# How do mutations change a nanobody's fit to a DUF6894 protein?

The target is a DUF6894 domain-containing protein from an unclassified Mesorhizobium: MTRYFFHVDNGTFIPDEDGVDLPDLDAARMEAVRAAGEMINDAKQSFWDHMTPWIMNVTDDQDRLLFTLQFAAKVPSGEARYIPGSSEHETKNPPDGASG

The starting binder is a 125-residue nanobody: EVQLLESGGGEVQPGGSLRLSCAASGFTFGFSTVSWYRQAPGKQREWVSTINVPGRTDYAESVKGRFTISRDNAKNTLYLQMSSLRAEDTAVYYCAKGKHMYVRDIGHEESYGYWGQGTLVTVKP

In silico complex, binder last:
């Protein structure tokens, strides 16, 4: 059992002051996704009103950052067409991590 | 130190209205799930209503349509507007702060780590 902390930043920093005891990192990952989905759904109107990224930083009890979840929306400023298979609009090269 | 202080209780006739307040300090009020509970004489404490961080409200079936929970984060204050009061609403009313910013089981006392001392509401026969 390790205590994990699920800190939220949605334009306002919302620290997890208490934490949750979970058996391992895989359990923390599953809880993070479950909690993020519920929190975002409960705040869906505010998410669109402000358009700020919703961020969850998960740490252990020594403040080591274990992983980050992010949920964000981007609205094109002008006319844009969807191109299947493209993940980014203006990237010159794909990230070099594909071989690893 | 987390502190929660209820006020606004008193005596009221059946069908009357009261507004309860809970003044909060010692934590960031807007980043918390907060609830009202009540305890009638000789009974177990029961959940009444919850408001979460995004502002979603939930109510016990026995009070739905008669009670309204709200919060004012600028004043660090939780409210319970009670109307159409009945004798069975007679109880000590408590505000409670969740152990976590997002409470999974909102109707379970175990989800709450901090409690006020309560304010008495008496609905006269």
């Amino acid at each position: 059992m390790t205590r994990y902390f699920f800190h939220v930043d949605n334009g306002t920093f919302i620290p997890d002051e208490d934490g949750v005891d979970l058996p391992d990192l895989d359990a923390a990952r599953m809880e993070a996704v479950r909690a993020a989905g519920e929190m975002i759904n409960d705040a869906k109107q505010s998410f669109w009103d402000h358009m700020t990224p919703w961020i969850m930083n998960v740490t252990d009890d020594q403040d080591r950052l274990l992983f980050t979840l992010q949920f964000a929306a981007k609205v094109p400023s002008g006319e844009a067409r969807y191109i299947p298979g493209s993940s980014e609009h203006e990237t010159k090269n794909p990230p070099d991590g594909a071989s690893g | 130190e987390v502190q929660l202080l209820e006020s606004g209780g008193g005596e009221v006739q059946p069908g009357g209205s009261l507004r309860l307040s809970c003044a909060a300090s010692g934590f960031t009020f807007g980043f918390s799930t907060v609830s009202w509970y009540r305890q009638a004489p000789g009974k177990q404490r029961e959940w009444v209503s919850t408001i979460n961080v995004p502002g979603r409200t939930d109510y016990a079936e026995s009070v739905k349509g008669r009670f309204t929970i709200s919060r004012d984060n600028a004043k660090n204050t939780l409210y319970l507007q009670m109307s159409s009061l009945r004798a069975e609403d007679t109880a000590v009313y408590y505000c409670a702060k969740g152990k976590h910013m997002y409470v999974r089981d909102i109707g379970h006392e175990e989800s709450y780590g901090y409690w006020g001392q309560g304010t008495l509401v008496t609905v006269k026969p």

The target site combines a loop, where hydrophobic Ile14 and Pro15 precede acidic Asp16, Glu17 and Asp18, with a helical stretch bearing Arg34, Glu38, Met39 and Asp42. The nanobody meets it with three loops, CDR1, CDR2 and CDR3. Numbering is sequential along each chain, not by an antibody scheme, and every mutation is in the binder.

All structures and binding outcomes here are computed, not measured.

## 1. Tyr102Arg+Arg104His

Is the nanobody predicted to bind worse after Tyr102Arg+Arg104His?

Result: Yes, it is predicted to bind worse, so the start remains the running best. In CDR3, Tyr102 rests against target Glu38 and Met39 and hydrogen-bonds to Asp42, while Arg104 lies against the like-charged target Arg34. The candidate has no reliable placement on the target, and neither mutation can be blamed separately.

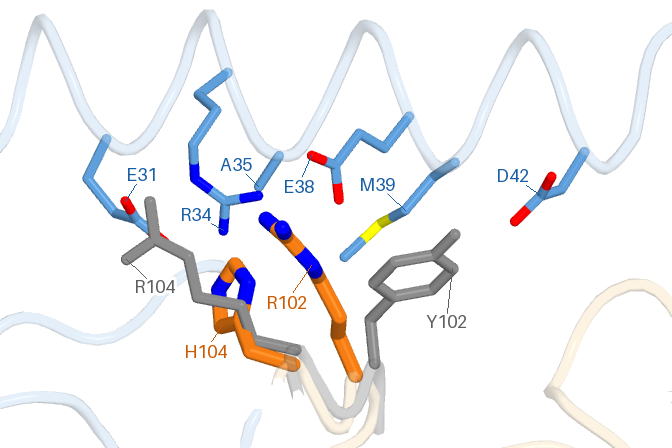
Tyr102Arg+Arg104His is overlaid on the earlier pose, with old side chains gray, new ones orange and target residues, including Arg34, Met39 and Asp42, blue. Dashes in these pictures mark polar contacts in a single prediction; the text counts only contacts that most of the models share.

## 2. Gly98Tyr

Which direction does predicted binding move with Gly98Tyr?

Result: Downward, so glycine stays. Gly98 in CDR3 only grazes target Asp18, and with tyrosine the binding geometry becomes uncertain. The loop may lack room for a ring or need glycine's backbone freedom.

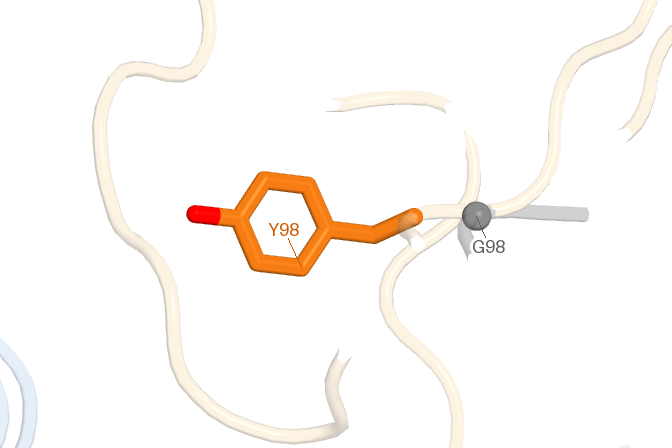
Gly98Tyr is shown with no target residue close enough to draw.

## 3. Val34Thr

What verdict would you give Val34Thr for binding the target?

Result: Favourable; predicted binding goes up, and this becomes the running best. Neither residue at this CDR1 position keeps contact with the target. Elsewhere, binder Thr28 gains a backbone hydrogen bond to target Glu17, binder Phe31 settles against that glutamate, and binder Val53 meets target Ile14. Swapping a methyl for a hydroxyl may help indirectly, by adjusting how the loops sit.

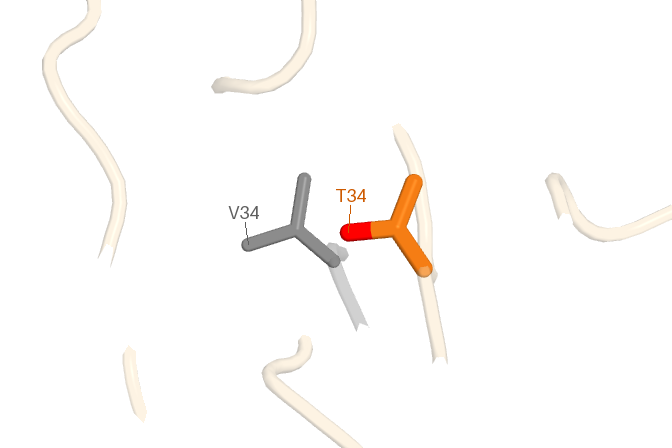
Val34Thr appears with no target residue within drawing range.

## 4. Phe27Glu

What is the expected binding outcome of Phe27Glu?

Result: Probably much diminished binding, and the candidate is dropped. Phe27 in CDR1 only brushes target Glu17, yet glutamate leaves no dependable pose. The ring may support the loop's shape, and a negative charge probably suits this acidic patch poorly.

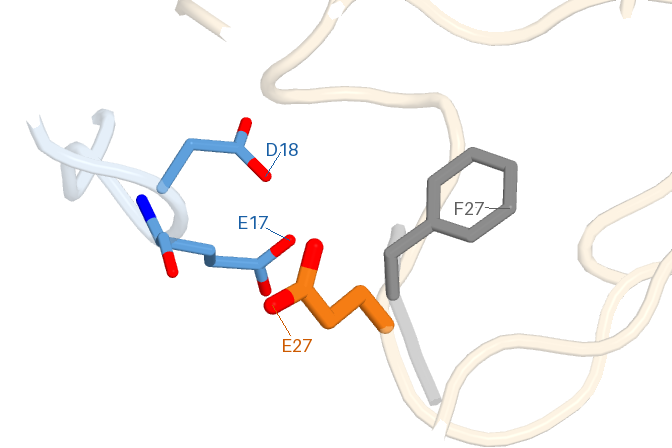
Phe27Glu is overlaid on the earlier pose beside target Glu17 and Asp18.

## 5. Phe27Trp

Would ordering Phe27Trp give me a better binder than I have now?

Result: No, a roughly equivalent binder is predicted, so Phe27 stays. Tryptophan makes the same glancing contact with target Glu17, although binder Phe31 loses its packing there. Beside the glutamate result, this suggests that either aromatic ring can support CDR1.

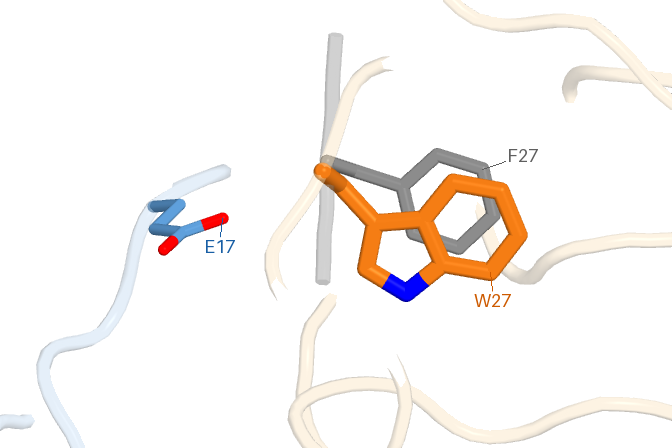
Phe27Trp is shown with target Glu17.

## 6. Thr28Ser+Arg56Glu

Is the nanobody expected to bind worse than the running best after Thr28Ser+Arg56Glu?

Result: Yes, far worse in the prediction, and neither mutation is kept. Thr28 in CDR1 hydrogen-bonds to target Glu17, and Arg56 in CDR2 forms a salt bridge with target Asp42. The candidate cannot be placed reliably. Repulsion between the new glutamate and Asp42 is plausible, but neither change is tested alone.

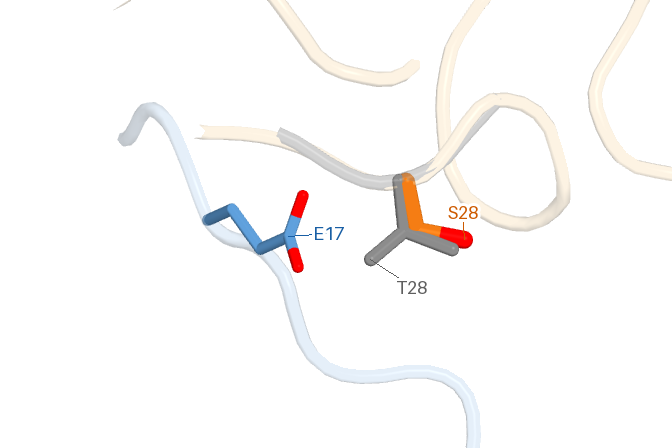
Thr28Ser is overlaid on the earlier pose beside target Glu17.

## 7. Val53Thr+Pro54Gly

Which direction does modelled binding move with Val53Thr+Pro54Gly?

Result: Sharply downward, so the running best stands. In CDR2, Val53 lies against target Ile14 and Met39, and Pro54 against target Met39 and Asp42. No trustworthy pose remains after the change. Threonine adds polarity to a hydrophobic contact and glycine loosens a rigid turn; either or both could be responsible.

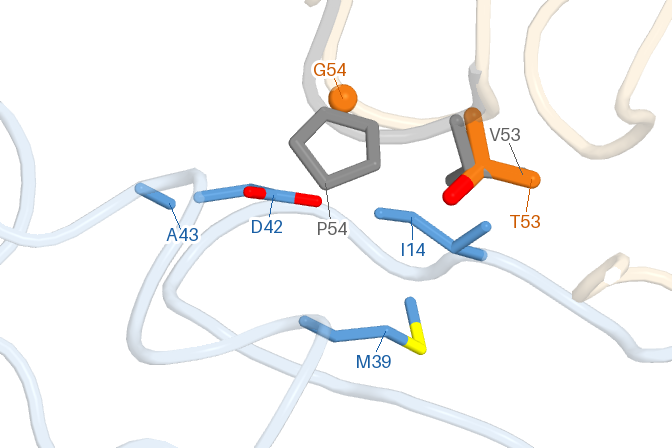
Val53Thr+Pro54Gly is overlaid on the earlier pose with target Ile14, Met39, Asp42 and Ala43.

## 8. Tyr102Arg

What verdict would you give Tyr102Arg without the change at binder position 104?

Result: Strongly unfavourable; predicted binding falls steeply, and the candidate is discarded. Tyrosine's contacts with target Glu38, Met39 and Asp42 give way to an unresolved interface. Although arginine could pair with the nearby acids, its charge probably fits poorly against the nonpolar surface around Met39.

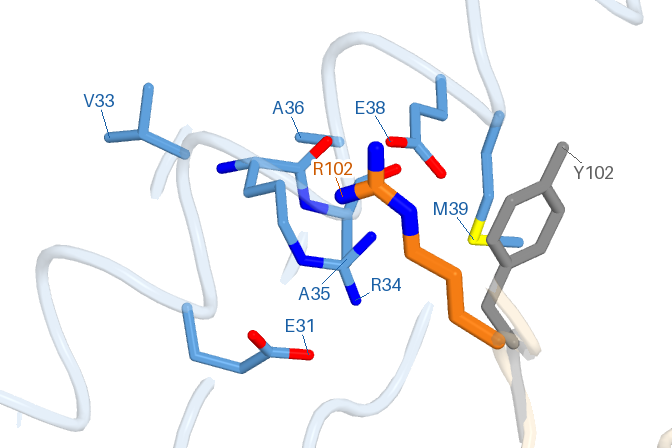
Tyr102Arg is overlaid on the earlier pose near target Arg34, Ala35, Glu38 and Met39.

## 9. Tyr102Phe

What is the expected binding outcome of Tyr102Phe?

Result: Probably improved binding, making this the running best. Removing the hydroxyl gives up the hydrogen bond to target Asp42. The ring leaves target Glu38, keeps Met39 and now reaches Phe6, Ala35 and Met56. These nonpolar residues appear to form a pocket whose packing is worth more than the lost bond.

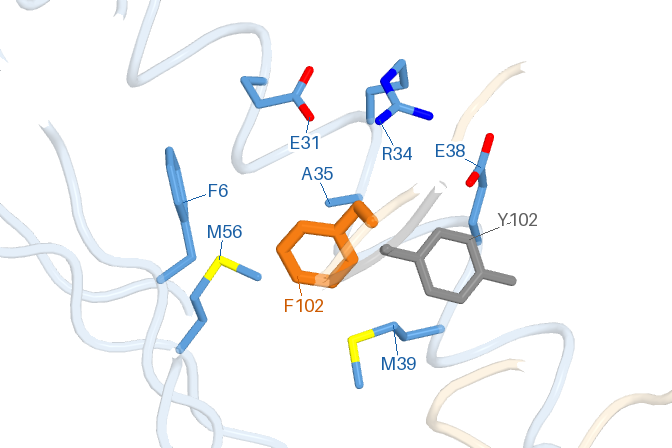
Tyr102Phe is shown among target residues including Phe6, Ala35, Met39 and Met56.

## 10. Met101Arg

Would ordering Met101Arg give me a better binder?

Result: No, a far worse binder is predicted, so methionine stays. Met101 in CDR3 lies against target Ile14 and Asp16, whereas the arginine candidate has no convincing placement. Any attraction to Asp16 seems outweighed by putting a charge beside hydrophobic Ile14.

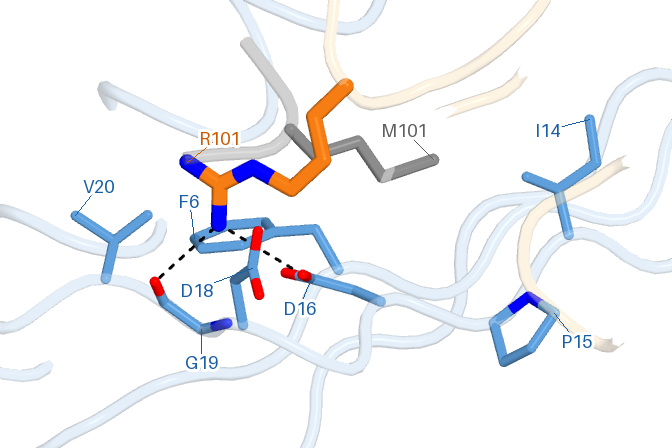
Met101Arg is shown near target Phe6, Ile14, Pro15 and Asp16.

## 11. Arg56Lys

Is the nanobody predicted to bind worse than the running best after Arg56Lys?

Result: No, predicted binding is about the same, and Arg56 is retained. Lysine still rests against target Asp42 but loses the salt bridge. That particular bridge therefore seems dispensable, at least while a long, positive side chain remains in this CDR2 position.

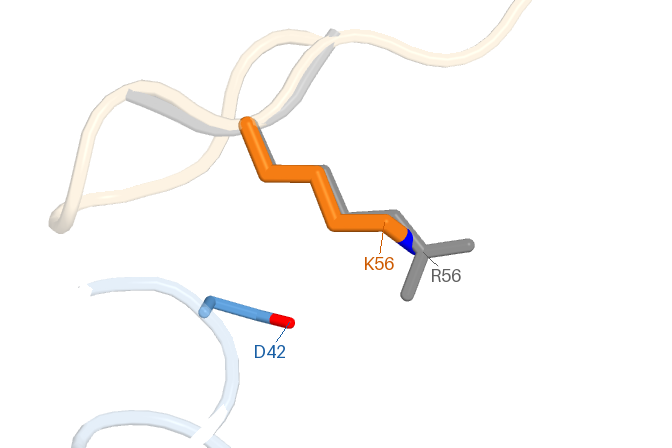
Arg56Lys is shown with target Asp42.

## 12. Phe102Val

Which direction does computed binding move with Phe102Val?

Result: Nowhere; it stays roughly flat, and Phe102 remains. Valine keeps target Ala35 and Met39 and adds Glu38, but no longer reaches Phe6 or Met56. Binder Met101 gains contact with target Met39, perhaps compensating. Nonpolar character seems to matter more here than an aromatic ring.

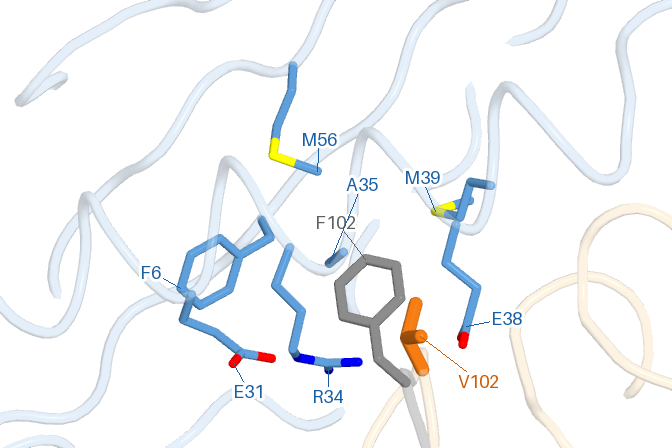
Phe102Val is shown near target Phe6, Ala35, Glu38, Met39 and Met56.

## 13. Asn52Tyr

What verdict would you give Asn52Tyr for binding the target?

Result: Unfavourable; predicted binding goes down, and asparagine stays. Asn52 in CDR2 hydrogen-bonds to target Asp42, which tyrosine merely skims. The larger side chain probably cannot position its hydroxyl to replace the amide's bond.

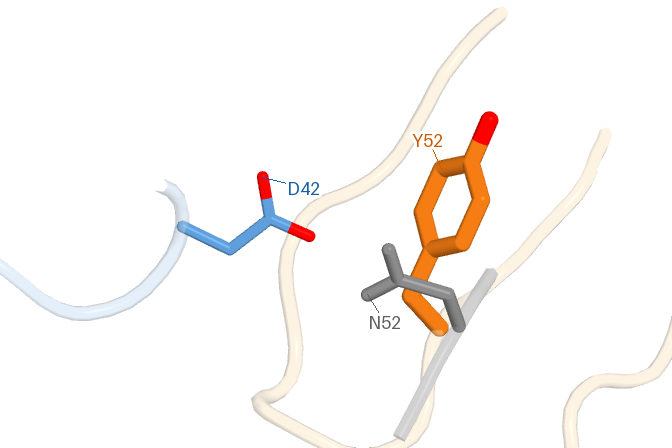
Asn52Tyr is shown with target Asp42.

## 14. Arg56Lys+Lys97Tyr

What is the expected binding outcome of Arg56Lys+Lys97Tyr?

Result: Probably greatly diminished binding, so the pair is dropped. Binder Arg56 and Lys97 form salt bridges with target Asp42 and Asp18, respectively, and the candidate lacks a reliable pose. Because Arg56Lys alone is neutral on the same running best, Lys97Tyr is the likely cause, perhaps by removing CDR3's charge pairing with the acidic loop.

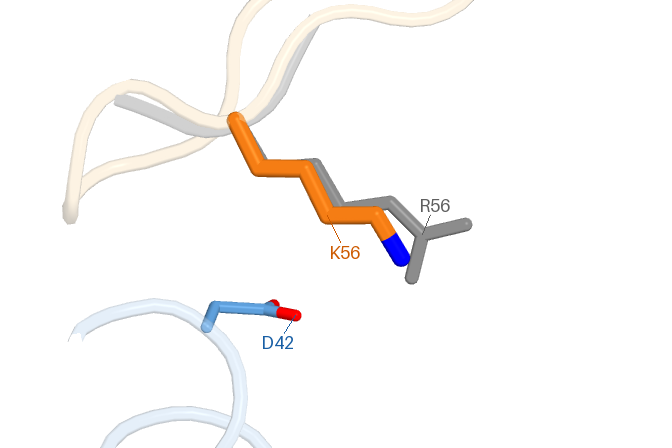
Arg56Lys is overlaid on the earlier pose beside target Asp42.

## 15. Pro54Tyr

Would ordering Pro54Tyr improve on the binder I have now?

Result: No, a worse binder is predicted, and proline stays. Tyrosine keeps target Met39, trades Asp42 for Ile14 and hydrogen-bonds to target Trp54. However, binder Val53 loses target Ile14 and Met39, while binder His100 shifts its hydrogen bond from the backbone of target Gly19 to Asp16 and leans against both. The new contacts apparently do not repay disturbing the compact CDR2 turn.

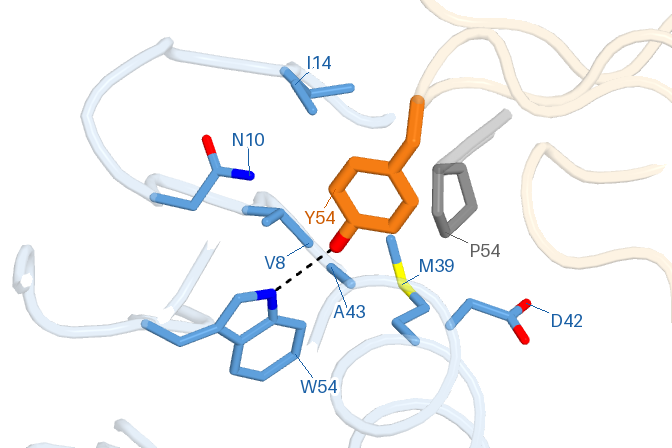
Pro54Tyr is shown near target Ile14, Met39, Asp42 and Trp54.

## 16. His100Val+Gly107Arg

Is the nanobody expected to bind worse than the running best after His100Val+Gly107Arg?

Result: No, it is predicted to bind better, and both CDR3 mutations are carried forward. Val100 keeps histidine's contact with target Val20 but loses the hydrogen bond to the Gly19 backbone. Binder position 107 makes no lasting target contact before or after. Binder Phe102 gains a backbone hydrogen bond to target Arg34 and loses target Phe6, while binder Val53 loses target Ile14. These mixed changes do not clearly explain the gain, and neither mutation can take sole credit.

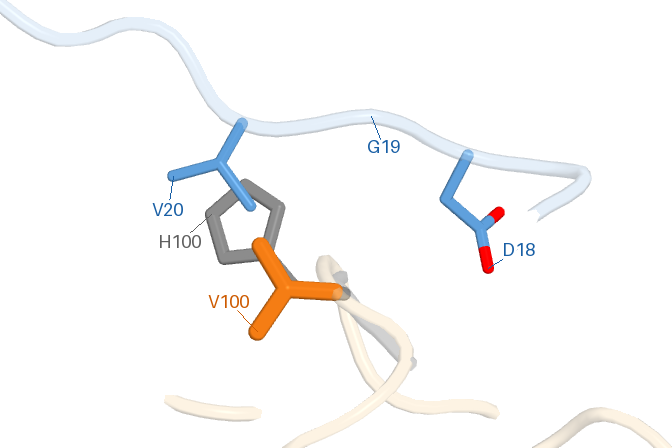
His100Val is shown with target Asp18, Gly19 and Val20.

## 17. Arg104Pro

Which direction does predicted binding move with Arg104Pro?

Result: Downward, so arginine stays. In the running best, Arg104 in CDR3 forms a salt bridge with target Glu31 while lying against positively charged Arg34. Proline keeps the Arg34 contact and removes the like-charge pairing, but losing the bridge appears to cost more.

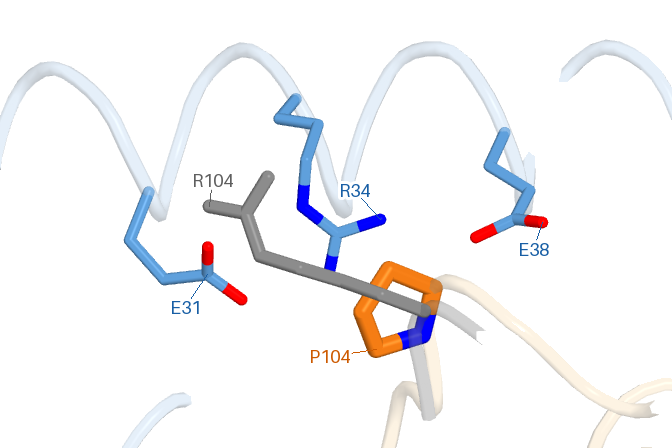
Arg104Pro is shown with target Glu31, Arg34 and Glu38.

## 18. Arg104Asn

What verdict would you give Arg104Asn for binding the target?

Result: Strongly unfavourable; computed binding drops sharply, and the candidate is set aside. Arginine's contacts with target Glu31 and Arg34 give way to an uncertain pose. Like proline, asparagine is short and uncharged, which again points to the salt bridge, though the contacts do not explain the larger drop.

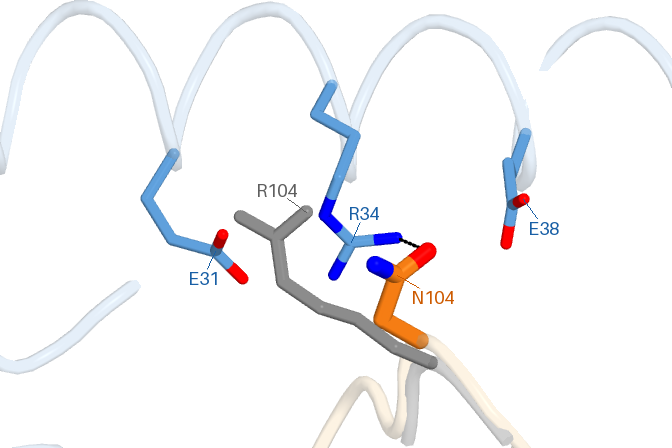
Arg104Asn is overlaid on the earlier pose with target Glu31, Arg34 and Glu38.

## 19. Gly30Lys

What is the expected binding outcome of Gly30Lys?

Result: Probably diminished binding, so glycine is kept. Gly30 in CDR1 lightly touches target Ile14, whereas lysine finds no steady partner. Binder Phe102 gains target Phe6 and Val8, but binder Phe31 loses target Glu17 and binder Val53 loses target Met39. Replacing glycine may reshape CDR1 and shift the nanobody on its site.

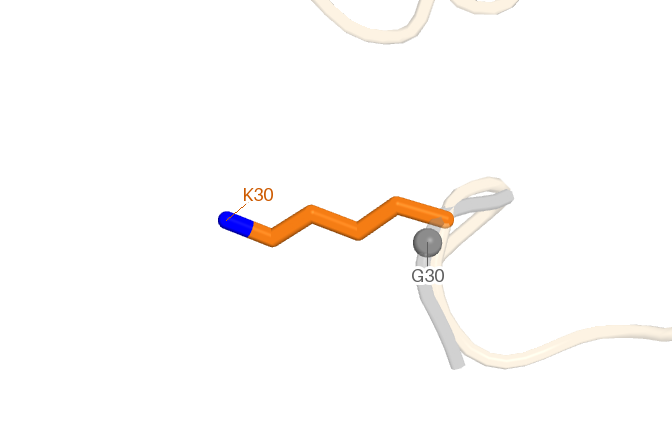
Gly30Lys is shown with no target residue near enough to draw.

## Which design comes out best?

The best design carries Val34Thr+His100Val+Tyr102Phe+Gly107Arg. It is predicted to bind far better than the start, with a confidently modelled interface.

Its sequence is: EVQLLESGGGEVQPGGSLRLSCAASGFTFGFSTTSWYRQAPGKQREWVSTINVPGRTDYAESVKGRFTISRDNAKNTLYLQMSSLRAEDTAVYYCAKGKVMFVRDIRHEESYGYWGQGTLVTVKP

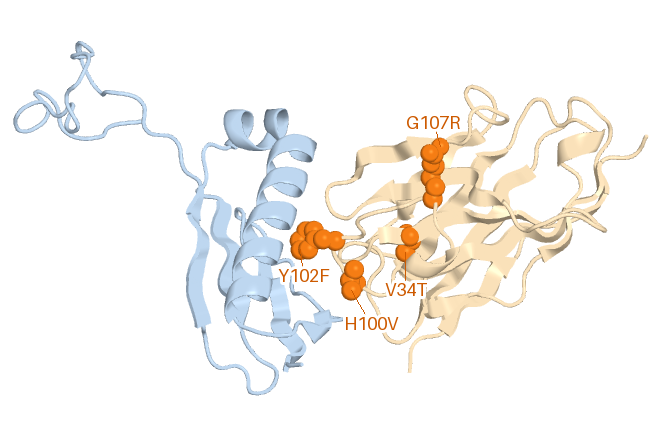
The final complex shows the target in pale blue and the binder in pale orange, with side chains that differ from the start as orange spheres.

## What does this target want from a binder?

The predictions favour a nonpolar centre. Binder Phe102 sits against target Ala35, Met39 and Met56, and valine does about as well where tested. Binder Phe31 and Met101 cover target Ile14 and Pro15, binder Val100 meets target Val20, and the compact Val53 and Pro54 of CDR2 rest on target Met39.

Around that centre, they favour polar partners for the target's acids: binder Thr28 for Glu17, binder Lys97 for Asp18, binder Arg104 for Glu31, and binder Asn52, with arginine or lysine at 56, for Asp42. In supporting binder positions, they favour threonine at 34, an aromatic ring at 27 and glycine at 30 and 98. Val100 and Arg107 are supported only as a pair.

They argue against arginine at binder positions 101 and 102 despite the site's acidity, glutamate at 27, short uncharged residues at 104, and bulky tyrosine at 52, 54, 98 and probably 97.